A binder for this site has to cover exposed hydrophobic side chains on a largely helical surface while accommodating the charged and polar ones set among them. The target is an Alicyclobacillus cell fate regulator, YlbF, of the YheA/YmcA/DUF963 family. Every structure and outcome described here comes from computation, not measurement.

Target sequence: MNPYDHAHALARAMQAWEPYQRAKRAKEAIERDEPTKQMVLDFYRRQYQLEAKRLRGEEPTQEELETLRRLSEIVQLHQDARAYLEADLELQRLWMDIQRIVAEPLEDVRLWSLDDIMREMGRES

Starting binder, a 67-residue minibinder: SEAERLIREARELMKRAPEAFAYYMRKAVEDGENADFYEFLAYSLYGHYTGAAFSLLRRAEEILRRQ

This is the structural model for those sequences.
């Protein structure tokens, strides 16, 4: 079985994985309650608004970070919202681990070292 | 073109992802009491930025193959 077949099998395994199913059920429950849905979306919207400021060079203040943290606590008082946020974290950790796992064989077969090339580029100036 | 626009947007998302991860992971190390919150932000931003970028690149590829 070639790597593409295995990649599709991985996607199916992710869908069957318990945290994925928790996220799916939580999402469905949240979508049935518009006030809860808007509260969760507001949390993510504020997260990205703060990121937009940071990317413009504006350091988030401690007050802004604390406000976002308190909002996450309020959102997580709702059982389905908490379940969704917890499952989302597990899924994103898996996503990063999958990237690391599949990148390793590519790294091992590479003729050159990116670290060595980057170190050489820094030296030449 | 639409494909070029999608590629530019994907590039910005891919640029954002590791920077956001590093920024909030540093906050998690510096503020152990709130580490779980900062770790959530780090992984959430990274995963969503990279996921969106891959979707845009796939769509751009589809457009370019039809030209």
């Amino acid at each position: 079985m070639n790597p593409y077949d295995h990649a599709h099998a991985l996607a199916r395994a992710m869908q069957a994985w318990e945290p994925y199913q928790r996220a799916k059920r939580a999402k469905e429950a949240i979508e049935r309650d518009e006030p809860t849905k808007q509260m969760v979306l507001d949390f993510y919207r504020r997260q990205y608004q703060l990121e937009a400021k940071r990317l413009r060079g504006e350091e988030p203040t401690q007050e802004e970070l604390e406000t976002l943290r308190r909002l996450s606590e309020i959102v997580q008082l709702h059982q389905d919202a908490r379940a969704y946020l917890e499952a989302d974290l597990e899924l994103q950790r898996l996503w990063m681990d999958i990237q690391r796992i599949v990148a390793e064989p590519l790294e091992d077969v590479r003729l050159w070292s990116l670290d060595d090339i980057m170190r050489e580029m820094g030296r030449e100036s | 073109s639409e494909a070029e626009r999608l590629i530019r947007e994907a590039r910005e998302l891919m640029k954002r992802a590791p920077e956001a991860f590093a920024y909030y992971m540093r906050k998690a190390v510096e503020d152990g009491e709130n580490a779980d919150f900062y770790e959530f932000l780090a992984y959430s931003l990274y995963g969503h930025y990279t996921g969106a970028a891959f979707s845009l690149l796939r769509r751009a590829e589809e457009i370019l193959r039809r030209q």

The binder's second helix supplies most of the starting contacts, while its first meets the target around E51, R54 and E59. Each trial mutates the binder, starting from the running best.

For E39M, we'd expect weaker binding than the starting design's. The second-helix glutamate forms a salt bridge with target R93, which methionine only grazes. The lost charge pair is the likely cost.

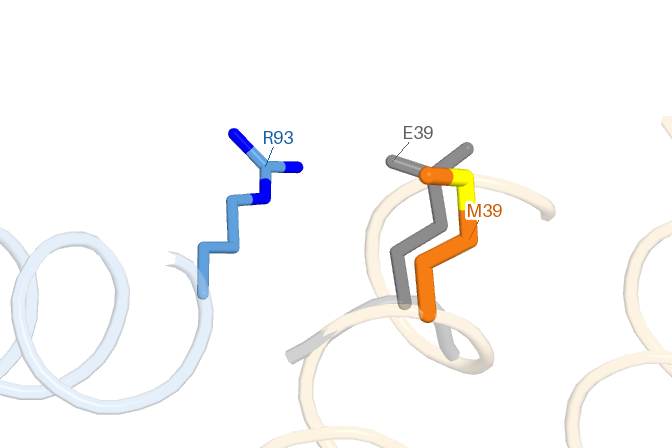
E39M beside target R93, with the old side chain gray, the new one orange and target residues blue. Dashes in these pictures mark polar contacts in a single prediction; only those that persist from model to model count as bonds in the text.

The F40H variant is predicted to bind about as strongly as the running best. On the second helix, phenylalanine lies against target F43, Y44 and L85; histidine settles against L85 and L89. Binder Y46 also picks up target Q99, so the exchanges may balance.

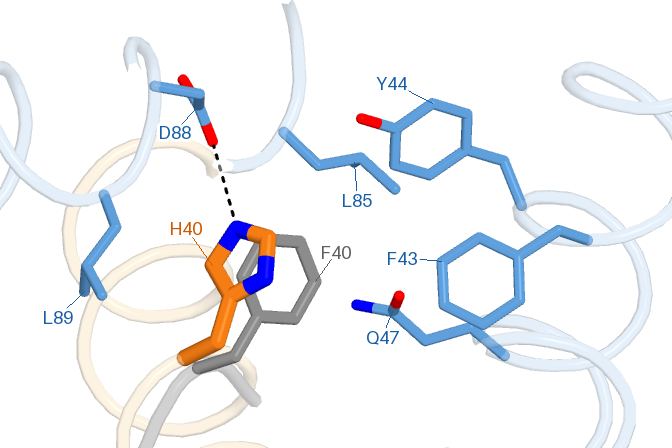
F40H among target F43, Y44, L85 and L89.

The predicted effect of A20L, F40L and Y43E together is unfavorable. No reliable pose emerges, so we know only the old contacts. Binder A20 skims target E51 and R54, and binder Y43 rests on target L89, Q92, R93 and M96. A carboxylate may sit poorly on that partly greasy patch, but the three mutations cannot be separated.

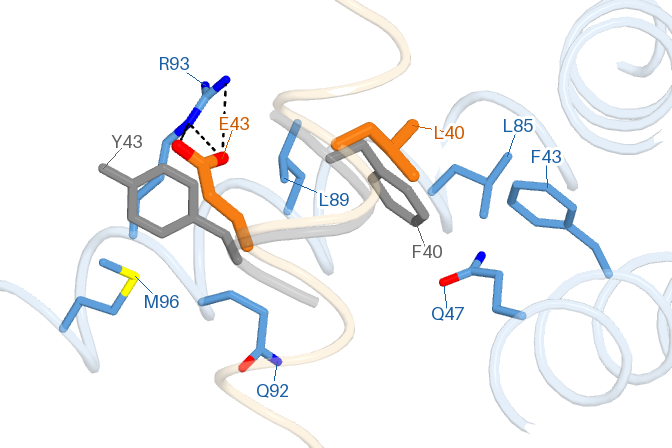
F40L and Y43E with target F43, L85, L89, R93 and M96.

With F40V, binding is expected to stay roughly level with the running best. Valine gives up the phenylalanine's packing and just brushes target L89. Elsewhere, binder K27 pairs with target E59 and binder H48 hydrogen-bonds to target Y48. Despite its many contacts, the ring at position 40 seems dispensable.

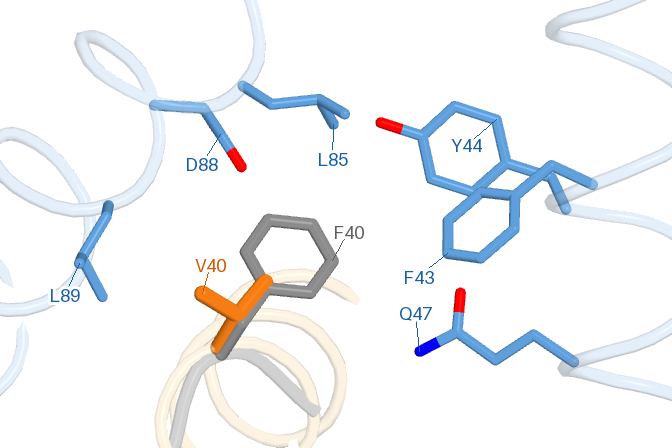
F40V with target F43, Y44, L85 and L89.

For Y49W, modelled binding is on par with the running best's. The larger ring on the second helix trades target Y48 for E51. Binder Y24 gains target L65, while binder E19 loses its salt bridge to target R54. The added bulk apparently buys little.

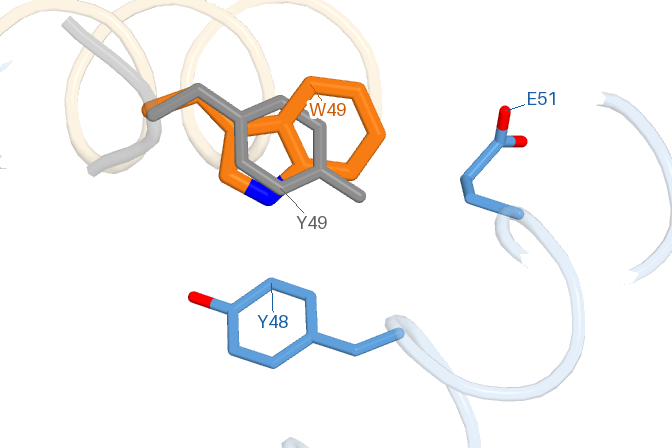
Y49W beside target Y48 and E51.

Against the target, the E19R, Y23H and E39A form is predicted to perform worse than the running best. On the first helix, R19 replaces the salt bridge to target R54 with a backbone hydrogen bond and contact with target L55. H23 holds target R54 but lets go of E59 and P60. A39 cannot pair with target R93, a loss that echoes E39M, though any of the three could contribute.

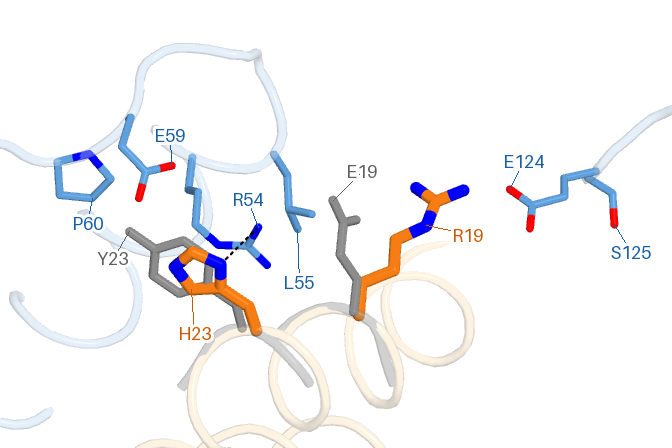
Y23H and E19R with target R54, L55, E59 and P60.

For Y38H, we'd expect binding much like the running best's. This second-helix tyrosine only skirts target Q62 and L65, and histidine is just as marginal at L65. A few contacts shift elsewhere, but so peripheral a side chain probably has little at stake.

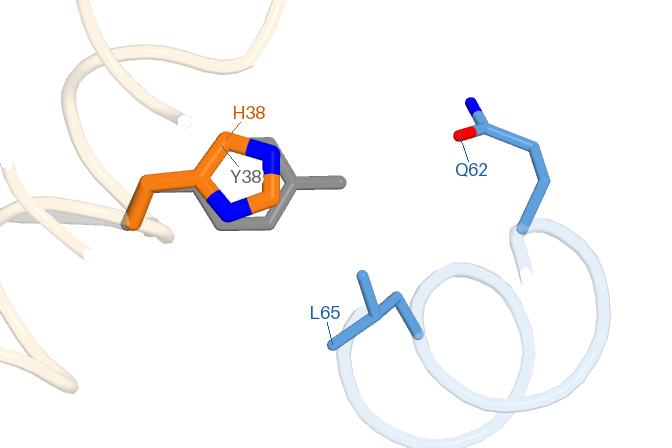
Y38H near target Q62 and L65.

The F37H variant is predicted to bind more strongly than the running best, and is carried forward. Early in the second helix, phenylalanine lies on target L68, R69 and S72; histidine lies on F43 and L68. Binder Y24 gains hydrogen bonds to the target backbone at L50 and E51, and binder K27 pairs with target E59, although the bridge from binder E19 to target R54 goes. A smaller, more polar ring may let the helices seat differently.

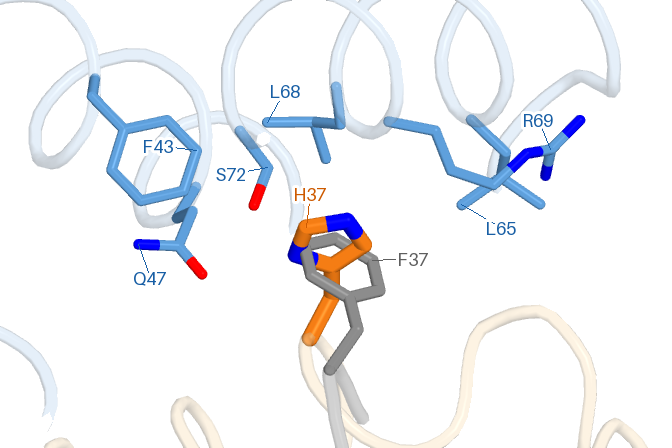
F37H among target F43, L68, R69 and S72.

Combining R16N, H37F and F54L has an unfavorable predicted effect. On the first helix, N16 touches target L55 as arginine did. F37 returns to target L68 and R69, and L54, on the second helix, finds target W95. Binder Y24 loses its hydrogen bonds to target L50 and E51. Undoing F37H plausibly contributes, but is not isolated here.

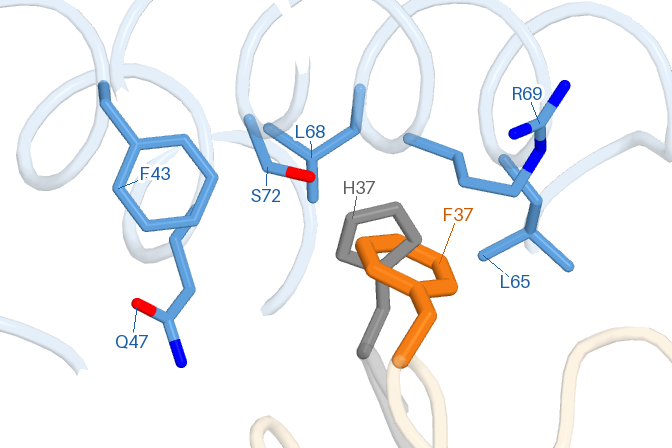
H37F with target F43, L68, R69 and S72.

With Y23Q, binding is expected to fall far below the running best's. Tyrosine lies along target R54 and hydrogen-bonds to E59, whereas the glutamine variant cannot be docked with confidence. Glutamine can hydrogen-bond too, so I suspect the ring's reach and flat face matter.

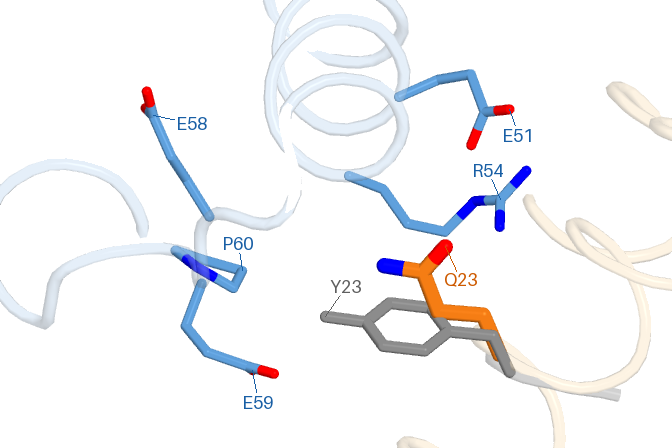
Y23Q, laid onto the earlier design's pose, with target R54, E59 and P60.

For R16N alone, modelled binding is far weaker than the running best's. Both side chains touch target L55, so the local contact doesn't explain the drop. Binder Y24 loses its packing on target E51 and its backbone hydrogen bonds to L50 and E51, which hints at a shifted first helix.

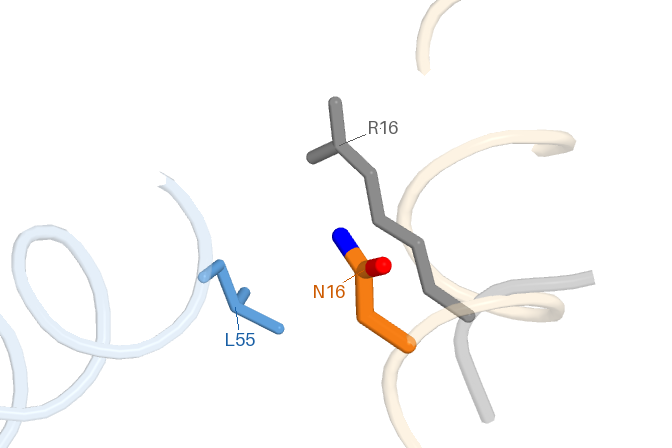
R16N beside target L55.

The Y23V, S44T and Y46W form is predicted to perform worse than the running best. V23 still contacts target R54 but cannot hydrogen-bond to E59. On the second helix, T44 keeps serine's hydrogen bond to target Y48 and packs against Q92, while W46 keeps target M96 and adds Q99. Losing the tyrosine at 23 is a reasonable suspect, though unproven.

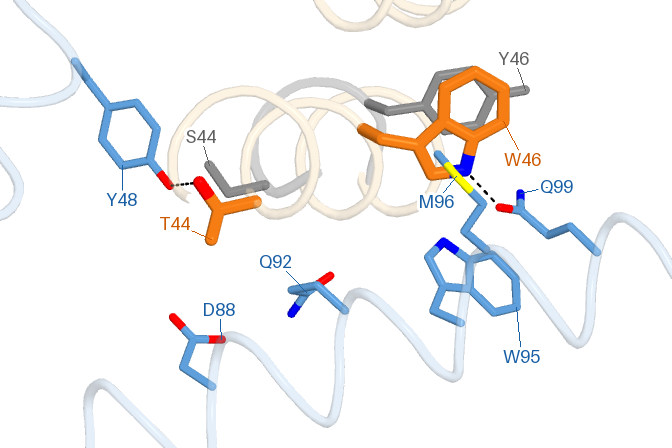
S44T and Y46W with target Y48, Q92, M96 and Q99.

For Y23D, N34D and H37D together, we'd expect much weaker binding than the running best's. The model finds no dependable placement. Binder N34, in the loop between helices, had hydrogen-bonded to target R69. Aspartate at 23 could repel target E59, and at 37 would put charge against target F43 and L68, but both explanations are conjecture.

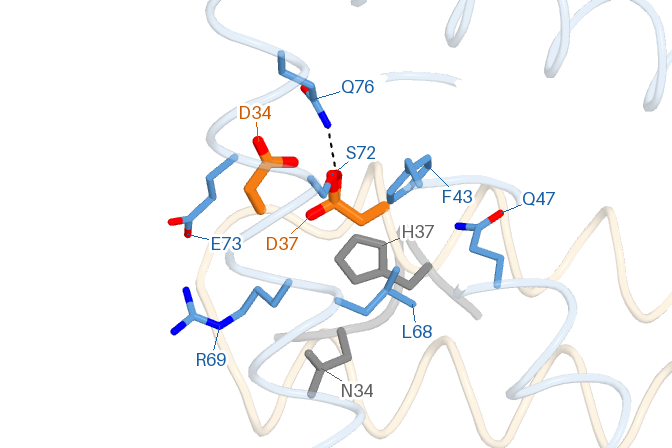
H37D and N34D with target F43, L68 and R69.

The A20R, F21L and L41N variant is predicted to bind far less strongly than the running best. On the first helix, R20 gains a salt bridge to target E51, and L21 retains target M96. On the second, leucine 41 had nestled against target Q47, Y48 and L50, while asparagine makes only glancing contact with Q47 and R54. The new charge pair may not repay that lost packing.

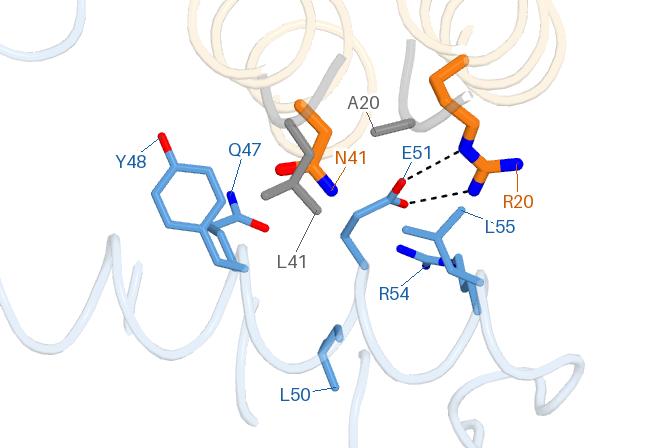
L41N and A20R with target Q47, Y48, L50, E51 and L55.

The predicted effect of R16N, S44T and Y49K together is favorable, and this design becomes the running best. N16 stays on target L55, and T44 moves its hydrogen bond from target Y48 to Q47. K49 turns tyrosine's hydrogen bond with target E51 into a salt bridge. Binder Y23 regains packing on target E59 and P60. Binder Y24 loses its hydrogen bonds here too, so these cannot be essential. Since R16N alone was so costly, the other two mutations appear to more than offset it or change its effect, but neither can take sole credit.

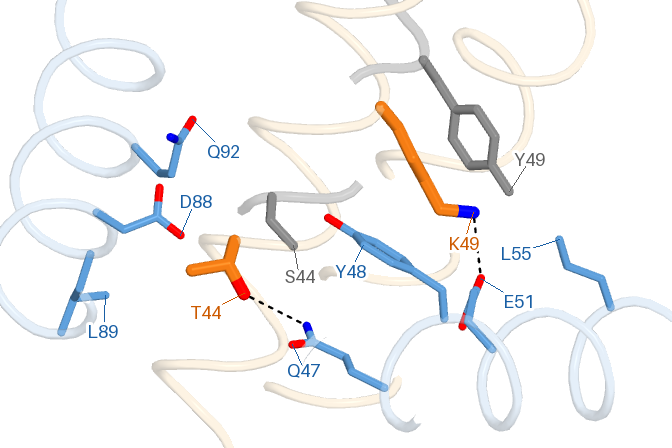
S44T and Y49K with target Q47, Y48 and E51.

With L45F, binding is expected to decrease relative to the running best. Both side chains sit against target Q47, Y48 and E51, but binder T44 loses its hydrogen bond to target Q47. The larger ring may crowd its neighbor.

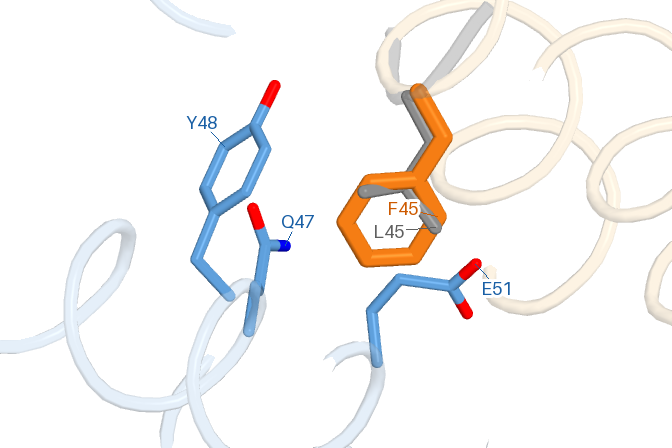
L45F against target Q47, Y48 and E51.

For K27L, H37F and L45F together, modelled binding is much weaker than the running best's. There is no trustworthy complex to inspect. Previously, K27 on the first helix lay against target L65, and H37 against target L68 and R69. Both phenylalanines were already disfavored in single comparisons, so K27L need not be responsible.

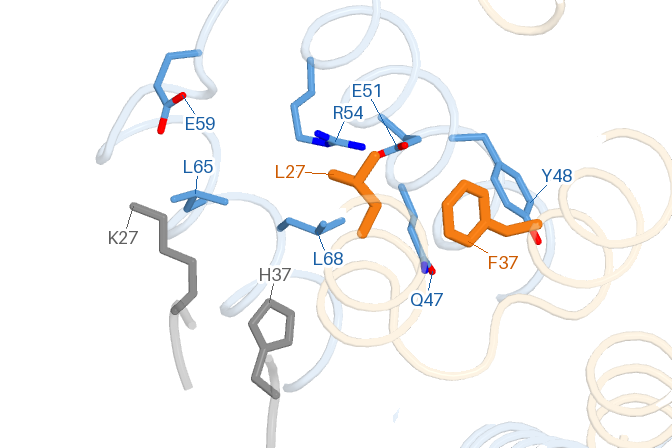
H37F and K27L, laid onto the earlier design's pose, with target E59, L65 and L68.

The E19K, Y43L and K49R form is predicted to perform far worse than the running best. Position 19 remains marginal beside target R54, and L43 keeps tyrosine's partners, target L89, R93 and M96. However, R49 loses the salt bridge to target E51, and binder E39 loses its bridge to target R93. The two broken charge pairs could account for the drop.

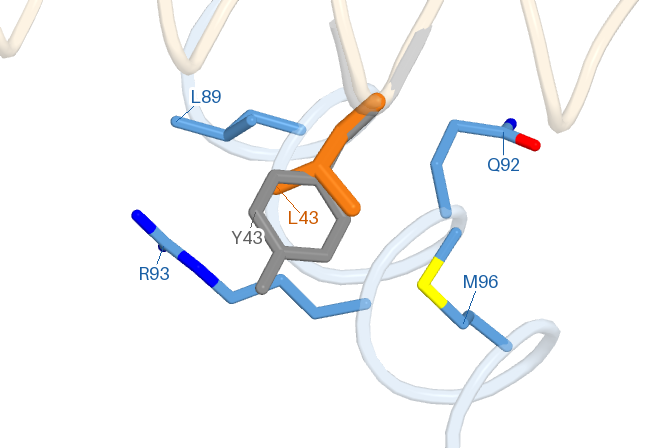
Y43L with target L89, Q92, R93 and M96.

For E19D, H48V and T50F together, we'd expect far weaker binding than the running best's. The pose is too uncertain to read. Binder E19 had hardly engaged target R54, but on the second helix H48 hydrogen-bonded to target Y48 and D88, and T50 to target W95. Neither valine nor phenylalanine can make those side-chain bonds, a plausible though unisolated cause.

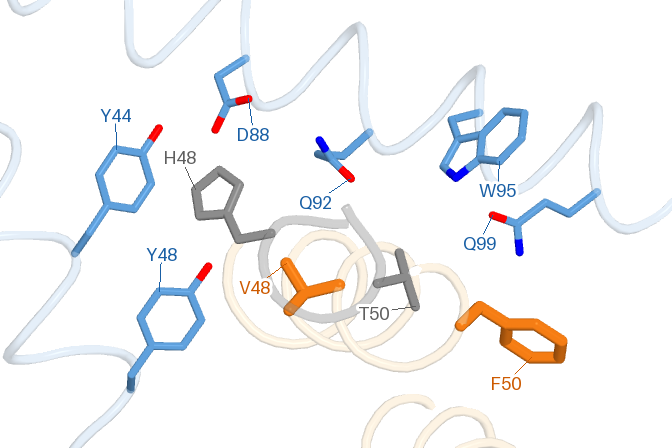
H48V and T50F with target Y48, D88 and W95.

The overall best carries R16N, F37H, S44T and Y49K. It has a confidently modelled interface and is predicted to bind far better than the starting design.

Final binder: SEAERLIREARELMKNAPEAFAYYMRKAVEDGENADHYEFLAYTLYGHKTGAAFSLLRRAEEILRRQ

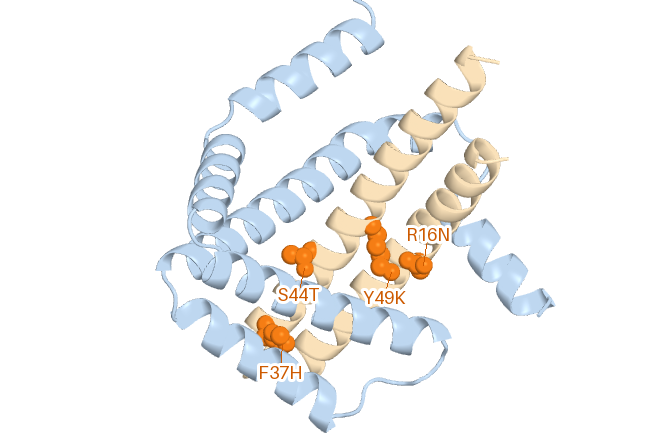
The final complex, with the target pale blue, the binder pale orange and side chains that differ from the start as orange spheres.

The predictions favor a binder whose second helix combines fitted packing with well-placed polar groups. Single mutations give the clearest preferences: tyrosine at binder position 23 for target R54 and E59, histidine at 37 by target L68 and R69, glutamate at 39 for target R93, and leucine rather than phenylalanine at 45, against target Q47, Y48 and E51.

Combined mutations more tentatively support leucine at binder position 41, tyrosine at 43 over target L89 and M96, threonine at 44 for target Q47, histidine at 48 for target Y48 and D88, lysine at 49 for target E51, and threonine at 50 for target W95. Binder positions 38 and 40 tolerate the single substitutions tried, while asparagine at 16 is favored only in company with T44 and K49. The changes to avoid are removing the ring at 23, breaking the charge pairs with target R93 and E51, and probably adding bulk at 45 or placing carboxylates against hydrophobic patches.